A binder for this site on the DUF1918 domain-containing protein from Arthrobacter has to satisfy several kinds of chemistry at once. The target's strands display histidines, arginines and hydrophobic side chains, while a nearby loop is acidic. Polar groups that give up water on binding need new partners, and nonpolar ones need a close fit. The binder here is a nanobody of 122 residues.

Target sequence: MSRSPSHYRVRVRNLNDLRRGDQVEAMIRSVVHHRGKVLDLAPGLGAVWIRTDAGRRALIHTDEYRLWQVLPAEAG

Starting nanobody: QVQLQESGGGLVQPGGSLRLSCSASGSSISNYNMGWYRQALGKQRELVANILRSGKAYYIDSVKGRFTISRDNAKNMVYLQMNSLKPEDTAVYFCNAQGPGPDSSPDFGEYWGQGTQVTVSS

Backbone model:
Amino acid sequence: MSRSPSHYRVRVRNLNDLRRGDQVEAMIRSVVHHRGKVLDLAPGLGAVWIRTDAGRRALIHTDEYRLWQVLPAEAG
Amino acid sequence: QVQLQESGGGLVQPGGSLRLSCSASGSSISNYNMGWYRQALGKQRELVANILRSGKAYYIDSVKGRFTISRDNAKNMVYLQMNSLKPEDTAVYFCNAQGPGPDSSPDFGEYWGQGTQVTVSS
């Protein structure tokens, strides 16, 4: 029997719904370009700073990327 | 790998103007999102303005209407025109480049200049 995915994505439509530490993915045409955790919001820019999984910092503009929050699926 | 060098800082009276320049080398900036940050004494570095590779510009509220960021990709330059300067604009100003592309791209990352001091004082 196949198992459900261990994680799922929710489209981030309002940046104010994000919290520091939230796991996010930034995509262009369904391809993940950046993956990491929220560091801070840039309210006047429509953007968010993230720390990527490799530890690098990036400013992610929602004008350039679709942003998704990654959440763990419920265990069994 | 891009290297950034700022210039144009100095001492200016309130209400005055300065134009900061950021000269980039090592790579063309045409695919980079560029920005200016500032750090006042005793404070954390803060974003001032950002200009995307598309040319679209963004500003924090405290500088809107007074500061203009621009880029000249042919000359590999980014500028910050600062008008109607106030004492609270006093800071070291840093040019910043954000490499594009996926996390695995060799160009991905943040790149910083050395900073240029702007002092607004009577």
């Amino acid at each position: 029997m196949s198992r459900s995915p261990s994680h799922y994505r929710v489209r981030v439509r309002n940046l104010n719904d994000l919290r520091r530490g939230d796991q996010v993915e930034a995509m262009i045409r369904s391809v993940v370009h950046h993956r990491g955790k929220v560091l801070d919001l840039a309210p006047g820019l429509g953007a968010v700073w993230i720390r990527t999984d490799a530890g690098r910092r990036a400013l992610i503009h929602t004008d350039e990327y679709r942003l998704w929050q990654v959440l763990p699926a419920e265990a069994g | 790998q891009v290297q950034l060098q700022e210039s144009g800082g100095g001492l200016v009276q309130p209400g005055g103007s300065l134009r900061l320049s950021c000269s980039a080398s090592g790579s063309s900036i045409s695919n980079y999102n560029m920005g200016w940050y500032r750090q006042a004494l005793g404070k954390q570095r803060e974003l001032v303005a950002n200009i995307l590779r598309s040319g679209k510009a963004y500003y924090i509220d405290s500088v809107k209407g007074r500061f203009t960021i621009s880029r000249d990709n042919a000359k590999n330059m980014v500028y910050l025109q600062m008008n109607s300067l106030k004492p609270e604009d006093t800071a070291v100003y840093f040019c910043n480049a954000q490499g594009p592309g996926p996390d695995s791209s060799p160009d991905f990352g943040e790149y910083w200049g050395q900073g240029t001091q702007v002092t607004v004082s009577s």

Both chains are numbered sequentially, without an antibody numbering scheme. All structures and effects come from computational prediction, and nothing has been measured in a laboratory.

At the start, the binder's CDR1 and CDR2 face the target's H61, D63 and E64. CDR3 lies along the target's H33 to R35 and R56 to A58, and framework residue L47 meets the target's W49. Each round is compared with the baseline, the best design up to that point.

Bearing the Y59→I edit in CDR2, the binder is predicted to bind the target with about the same strength. Tyrosine only grazes the target's L45, and isoleucine does likewise. The ring and its hydroxyl therefore seem to add little at this edge of the interface. The baseline keeps Y59.

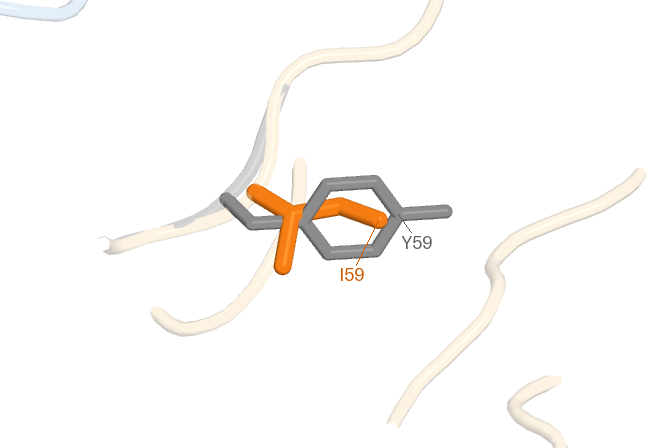
Binder edit Y59→I, with no target residue near enough to draw; close-ups show the old side chain in gray, the new one in orange and target residues in blue. Only one of the repeated predictions is pictured each time, with dashes for its possible hydrogen bonds; the description keeps to bonds found in a majority of the models.

For F108→L in CDR3, predicted binding is much lower. The phenylalanine rests against the target's H34, T52, R56 and A58, whereas the leucine variant cannot be placed reliably on the target. Leucine is also hydrophobic, so the likely loss is the broad, flat ring that spans this patch. F108 stays.

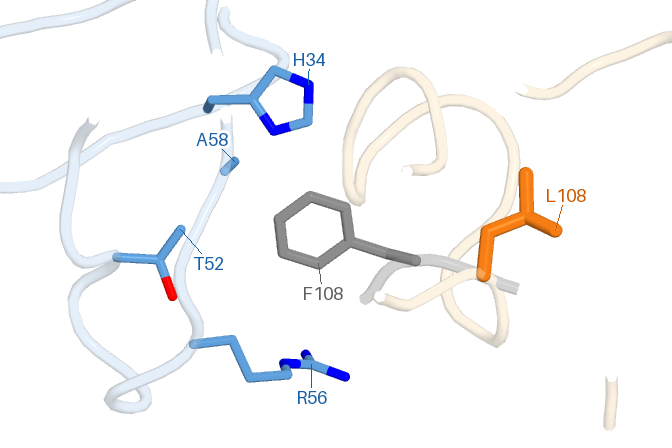
F108→L overlaid on the earlier pose, with target H34, T52, R56 and A58.

The D103→S edit in CDR3 is expected to leave the binder better able to bind. Serine preserves aspartate's main-chain pairing with the target's H33, its hydrogen bond to H34 and its contact with H34 and T52. It gives up a bond to the backbone of R35 and adds one to that of H33. Elsewhere, binder Q98 reaches target L59, while binder Y58 leaves target L45 and binder F108 leaves target T52. A small, neutral hydroxyl plausibly serves here without the cost of stripping water from a carboxylate. S103 enters the baseline.

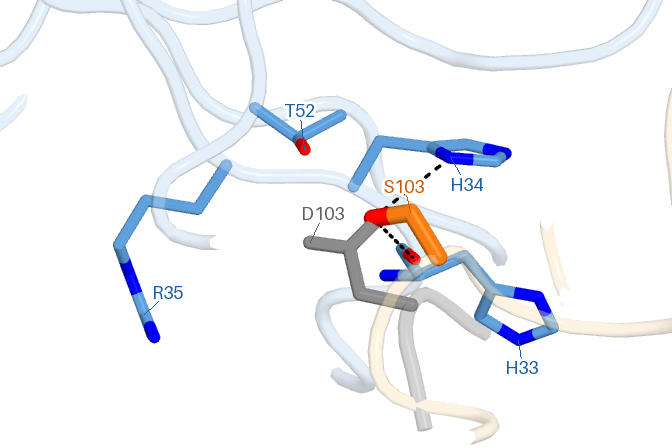
D103→S beside target H33, H34, R35 and T52.

Next door, the predicted effect of S104→I on affinity is beneficial. Serine merely brushes the target's H33, but isoleucine lies against V32, H33 and R35 and pairs its backbone with that of H33. A branched, hydrophobic residue that favors extended backbones is a reasonable match for a strand edge. Binder S103 loses its newly added bond to the H33 backbone, and binder L47 gains contact with target L45. I104 is carried forward.

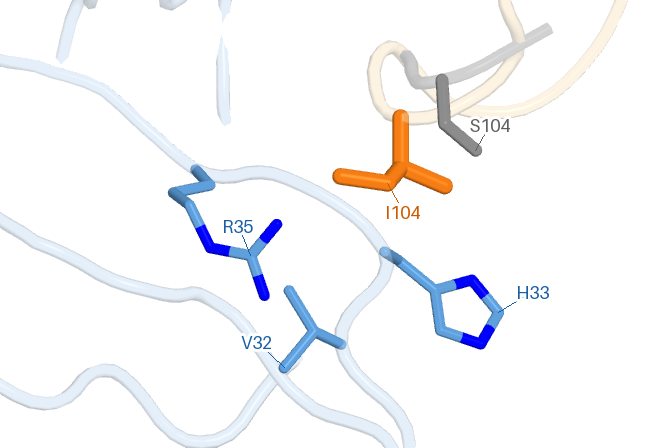
S104→I beside target V32, H33 and R35.

Once Y58→G and Y59→F are made together in CDR2, binding is expected to increase over the baseline. Binder Y58 has been touching the target's H61 and D63 and hydrogen bonding to D63 and E64. Glycine gives all this up and only skims target L45, as position 59 does before and after. Binder K56 settles against target D63, while binder F108 loses its packing against target R56. These contacts do not readily explain the gain, and neither edit can be credited alone. Both join the baseline.

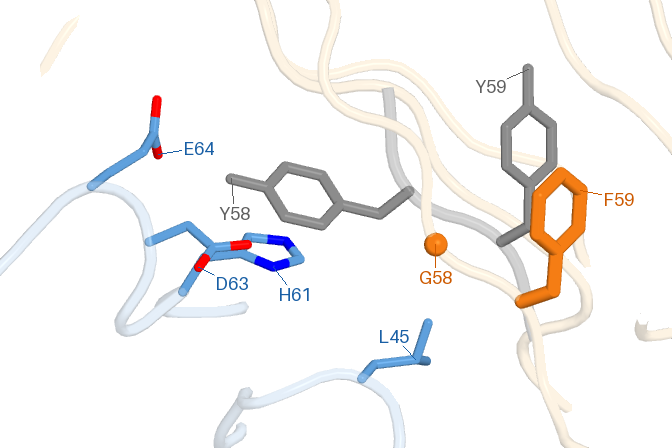
Y58→G and Y59→F with target L45, H61, D63 and E64.

For P102→K in CDR3, modelled binding deteriorates sharply. Proline sits against the target's H33, while lysine makes only glancing contact with H33 and Y65. Binder F108 gains contact with target H34, but binder S103 loses a backbone hydrogen bond to that residue. Proline's ring restricts the main chain and may hold its neighbors in position for pairing with the strand. P102 is retained.

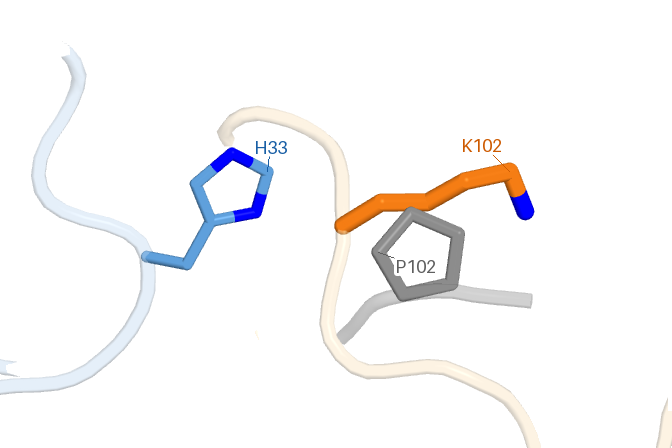
P102→K with target H33, the old binder overlaid on the new pose.

Bearing N33→Y in CDR1 and F59→H in CDR2, the binder is predicted to bind far less strongly. Its N33 normally hydrogen bonds to the target's E64, and its F59 grazes L45, but the variant has no dependable bound structure. A bulky ring may crowd the space that suits a short amide, although the histidine could also be responsible. Neither edit is kept.

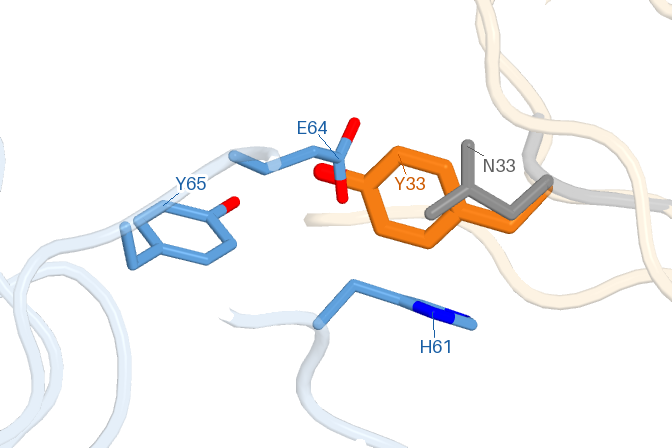
N33→Y overlaid on the earlier pose, with target H61, E64 and Y65.

For N33→T with G58→V, computed binding is much lower. Threonine still hydrogen bonds to the target's E64, and valine reaches L45 and H61. Binder N50 and R53 also add contacts with target H61 and E64, respectively. However, binder L47 parts from target L45 and W49, and binder S103 loses its main-chain pairing with target H33. Local gains seem to come at the cost of the wider fit, through either edit or both. The baseline stands.

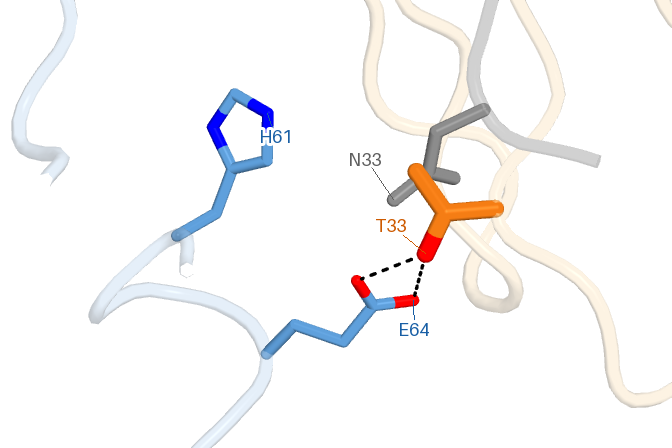
N33→T with target H61 and E64.

The CDR3 pair Q98→F and D107→G is expected to leave the binder about as able to bind as before. Phenylalanine covers the target's A58 and L59 as glutamine does, but cannot make its hydrogen bond to the L59 backbone. Position 107 has no lasting target contact in either form. New contacts from binder Y37, N50 and E110 to target W49, H61 and R57, respectively, may offset the missing bond. The pair is not adopted.

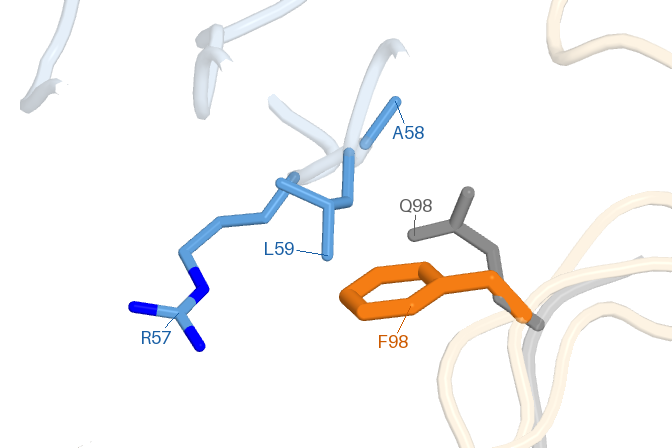
Q98→F with target R57, A58 and L59.

The predicted effect of G58→F with Q98→E is strongly detrimental. Phenylalanine meets the target's H61, as binder N50 now does, but binder L47 loses target L45. Glutamate keeps the hydrogen bond to the target's L59 backbone and the contact with A58, yet no longer rests against L59. Partly burying a charge could be costly, or the new ring could shift the binder; this pair cannot separate the two. Both are discarded.

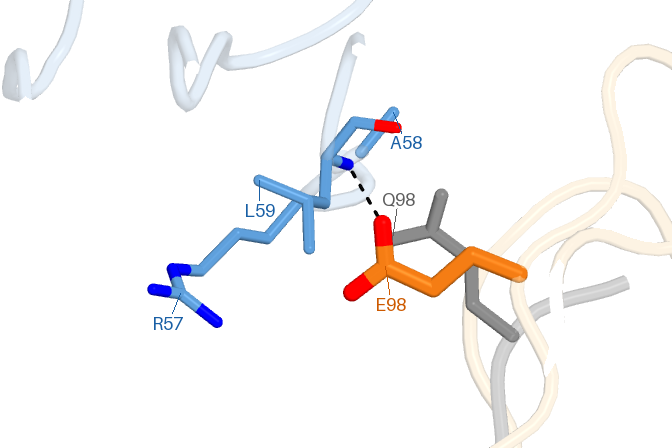
Q98→E with target R57, A58 and L59.

Once P106→T is made in CDR3, binding is expected to fall far below the baseline. Proline has only a slight contact with the target's R56, yet the threonine variant yields no trustworthy complex. So little contact cannot explain the loss, which suggests that proline acts by shaping the loop. P106 stays.

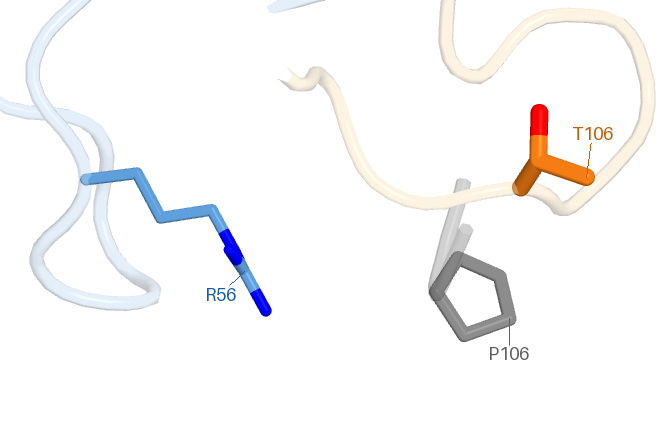
P106→T with target R56.

For Q98→L, modelled binding deteriorates severely. Glutamine lies over the target's A58 and L59 and bonds to the L59 backbone, whereas the leucine variant finds no convincing placement. Leucine cannot form that bond, but neither can phenylalanine, which is tolerated alongside D107→G. Shape may matter too, with a flat amide or ring fitting better than a forked aliphatic group. Q98 is retained.

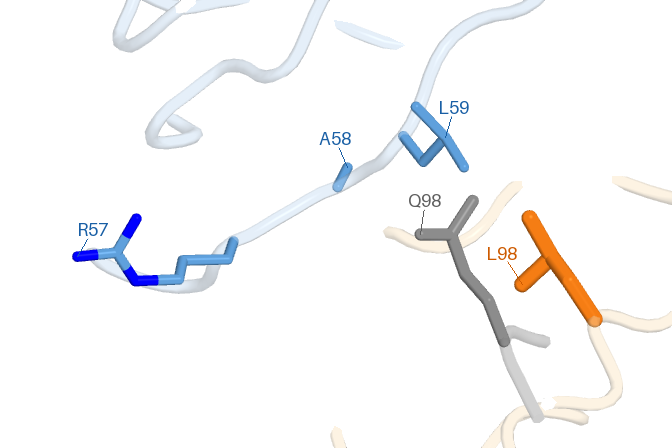
Q98→L with target R57, A58 and L59.

Bearing P102→Y, the binder is predicted to bind much less strongly. Proline's contact with the target's H33 gives way to an uncertain binding arrangement. Tyrosine and lysine differ greatly in chemistry, but both are larger than proline and lack its backbone constraint, so a compact, rigid residue seems to be needed. The baseline is unchanged.

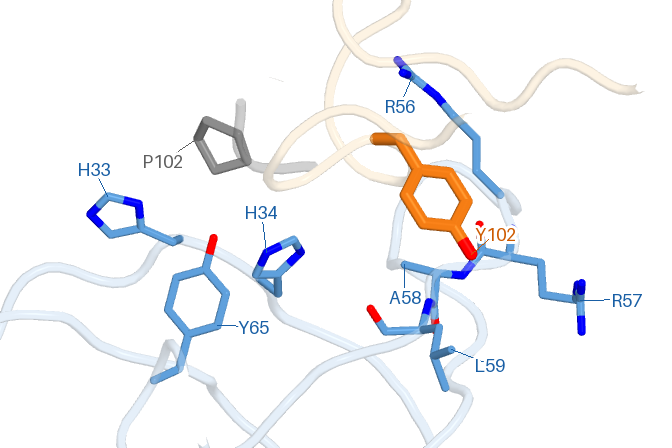
P102→Y overlaid on the earlier pose, with target H33, H34, R56, R57, A58, L59 and Y65.

For L52→M in CDR2 with S103→G in CDR3, computed binding is far lower. In the baseline, binder L52 lies against the target's H61 and E64, and S103 hydrogen bonds to H33 and H34. The variant cannot be positioned with confidence. Methionine is more flexible than leucine, and glycine removes a hydroxyl while loosening the backbone, so either part of the interface could suffer. Neither edit is carried forward.

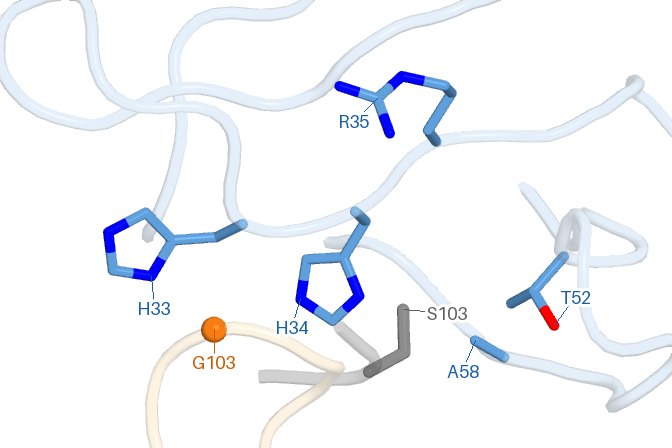
S103→G overlaid on the earlier pose, with target H33, H34, R35, T52 and A58.

The G58→L edit is expected to leave the binder just about as able to bind. Leucine fills space against the target's L45 and H61, where glycine only skims L45, and binder N50 also closes on H61. The added contact brings no clear benefit. It does show that a sizeable side chain can fit, so bulk alone is unlikely to explain the losses with valine and phenylalanine, each of which accompanies another edit. G58 stays.

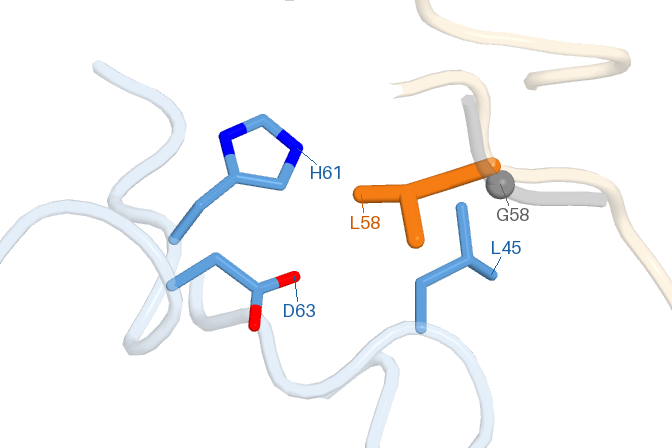
G58→L with target L45, H61 and D63.

The predicted effect of S103→G with S105→T, both in CDR3, is strongly detrimental. Glycine loses serine's hydrogen bonds to the target's H33 and H34 and hardly reaches H33, while binder I104 loses its own backbone pairing there. Threonine drops a faint contact with target R56. New contacts from binder P102 to target Y65 and from binder F108 to target H34 do not compensate. The disrupted strand pairing points toward glycine, although that edit is never tested alone. Both serines remain.

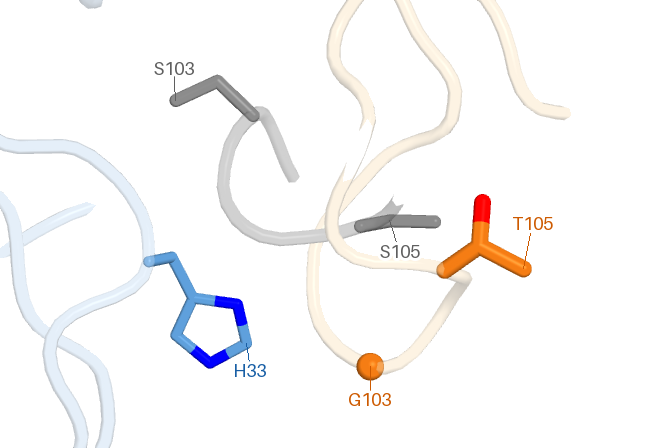
S103→G and S105→T with target H33, the old binder overlaid on the new pose.

Once F59→S and F108→V are combined, binding is expected to drop steeply from the baseline. Binder F59 only grazes the target's L45, but F108 rests on A58 and bonds through its backbone to R56. No reliable complex emerges for the variant. The loss echoes F108→L and fits a need for the ring, though serine may contribute. The baseline keeps both phenylalanines.

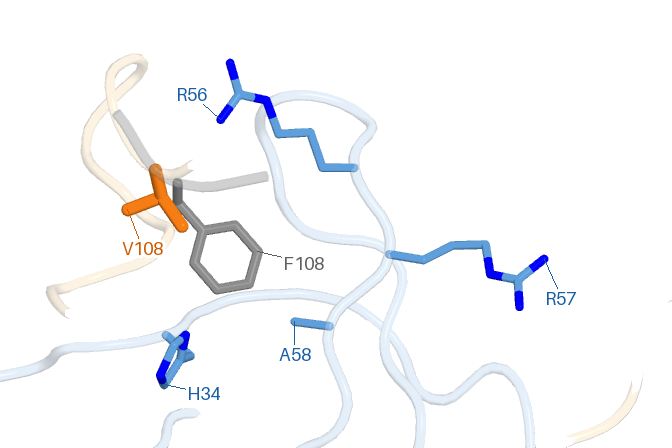
F108→V with target H34, R56, R57 and A58.

For G109→R in CDR3, modelled binding deteriorates. Glycine makes no persistent contact, whereas arginine presses against the target's R56 and brings two positive charges close together. Their repulsion probably outweighs the added contact. G109 is retained.

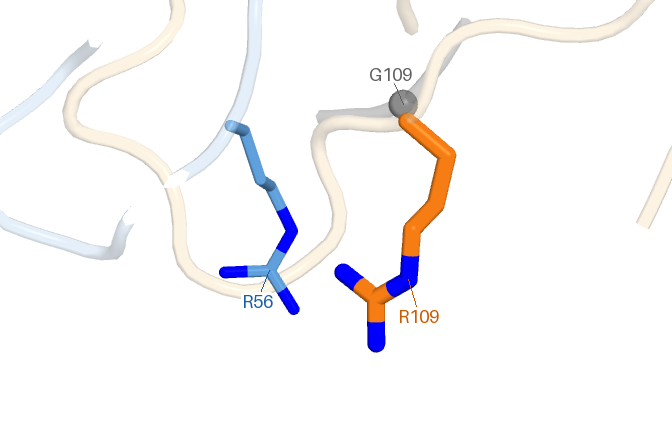
G109→R with target R56.

The best design overall carries Y58→G, Y59→F, D103→S and S104→I. It is predicted to bind far better than the starting nanobody, and its interface is modelled with confidence.

Final sequence: QVQLQESGGGLVQPGGSLRLSCSASGSSISNYNMGWYRQALGKQRELVANILRSGKAGFIDSVKGRFTISRDNAKNMVYLQMNSLKPEDTAVYFCNAQGPGPSISPDFGEYWGQGTQVTVSS

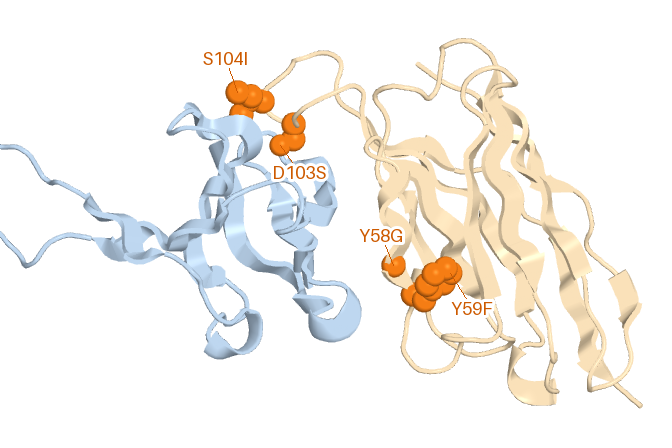
The whole final complex, with the target in pale blue, the binder in pale orange and side chains that differ from the start as orange spheres.

Against this target, the predictions favor a CDR3 that pairs with the strand at H33 and H34. That calls for a small, neutral hydrogen-bonding residue at binder position 103 and a branched hydrophobic one at 104, flanked by prolines at 102 and 106. Further along, they favor an aromatic ring at 108 over the target's A58, and glutamine at 98 to cover A58 and L59 and bond to the backbone.

The favored design also complements the target's charges. Binder E110 pairs with target R57, binder N33 and R53 engage target E64, and binder K56 lies against target D63. Binder N50 and L52 meet target H61, while framework Y37 and L47 cover W49, with L47 also reaching L45. Most of these are supported by modelled contacts rather than isolated edits. Binder positions 58 and 59 allow some variety, with glycine or leucine serving equally at 58.

The predictions argue against replacing either CDR3 proline, using leucine at 98 or 108, or placing a positive charge beside the target's R56. Glycine at 103 and replacements for binder N33 also look unfavorable, though both are seen only in combination with other edits.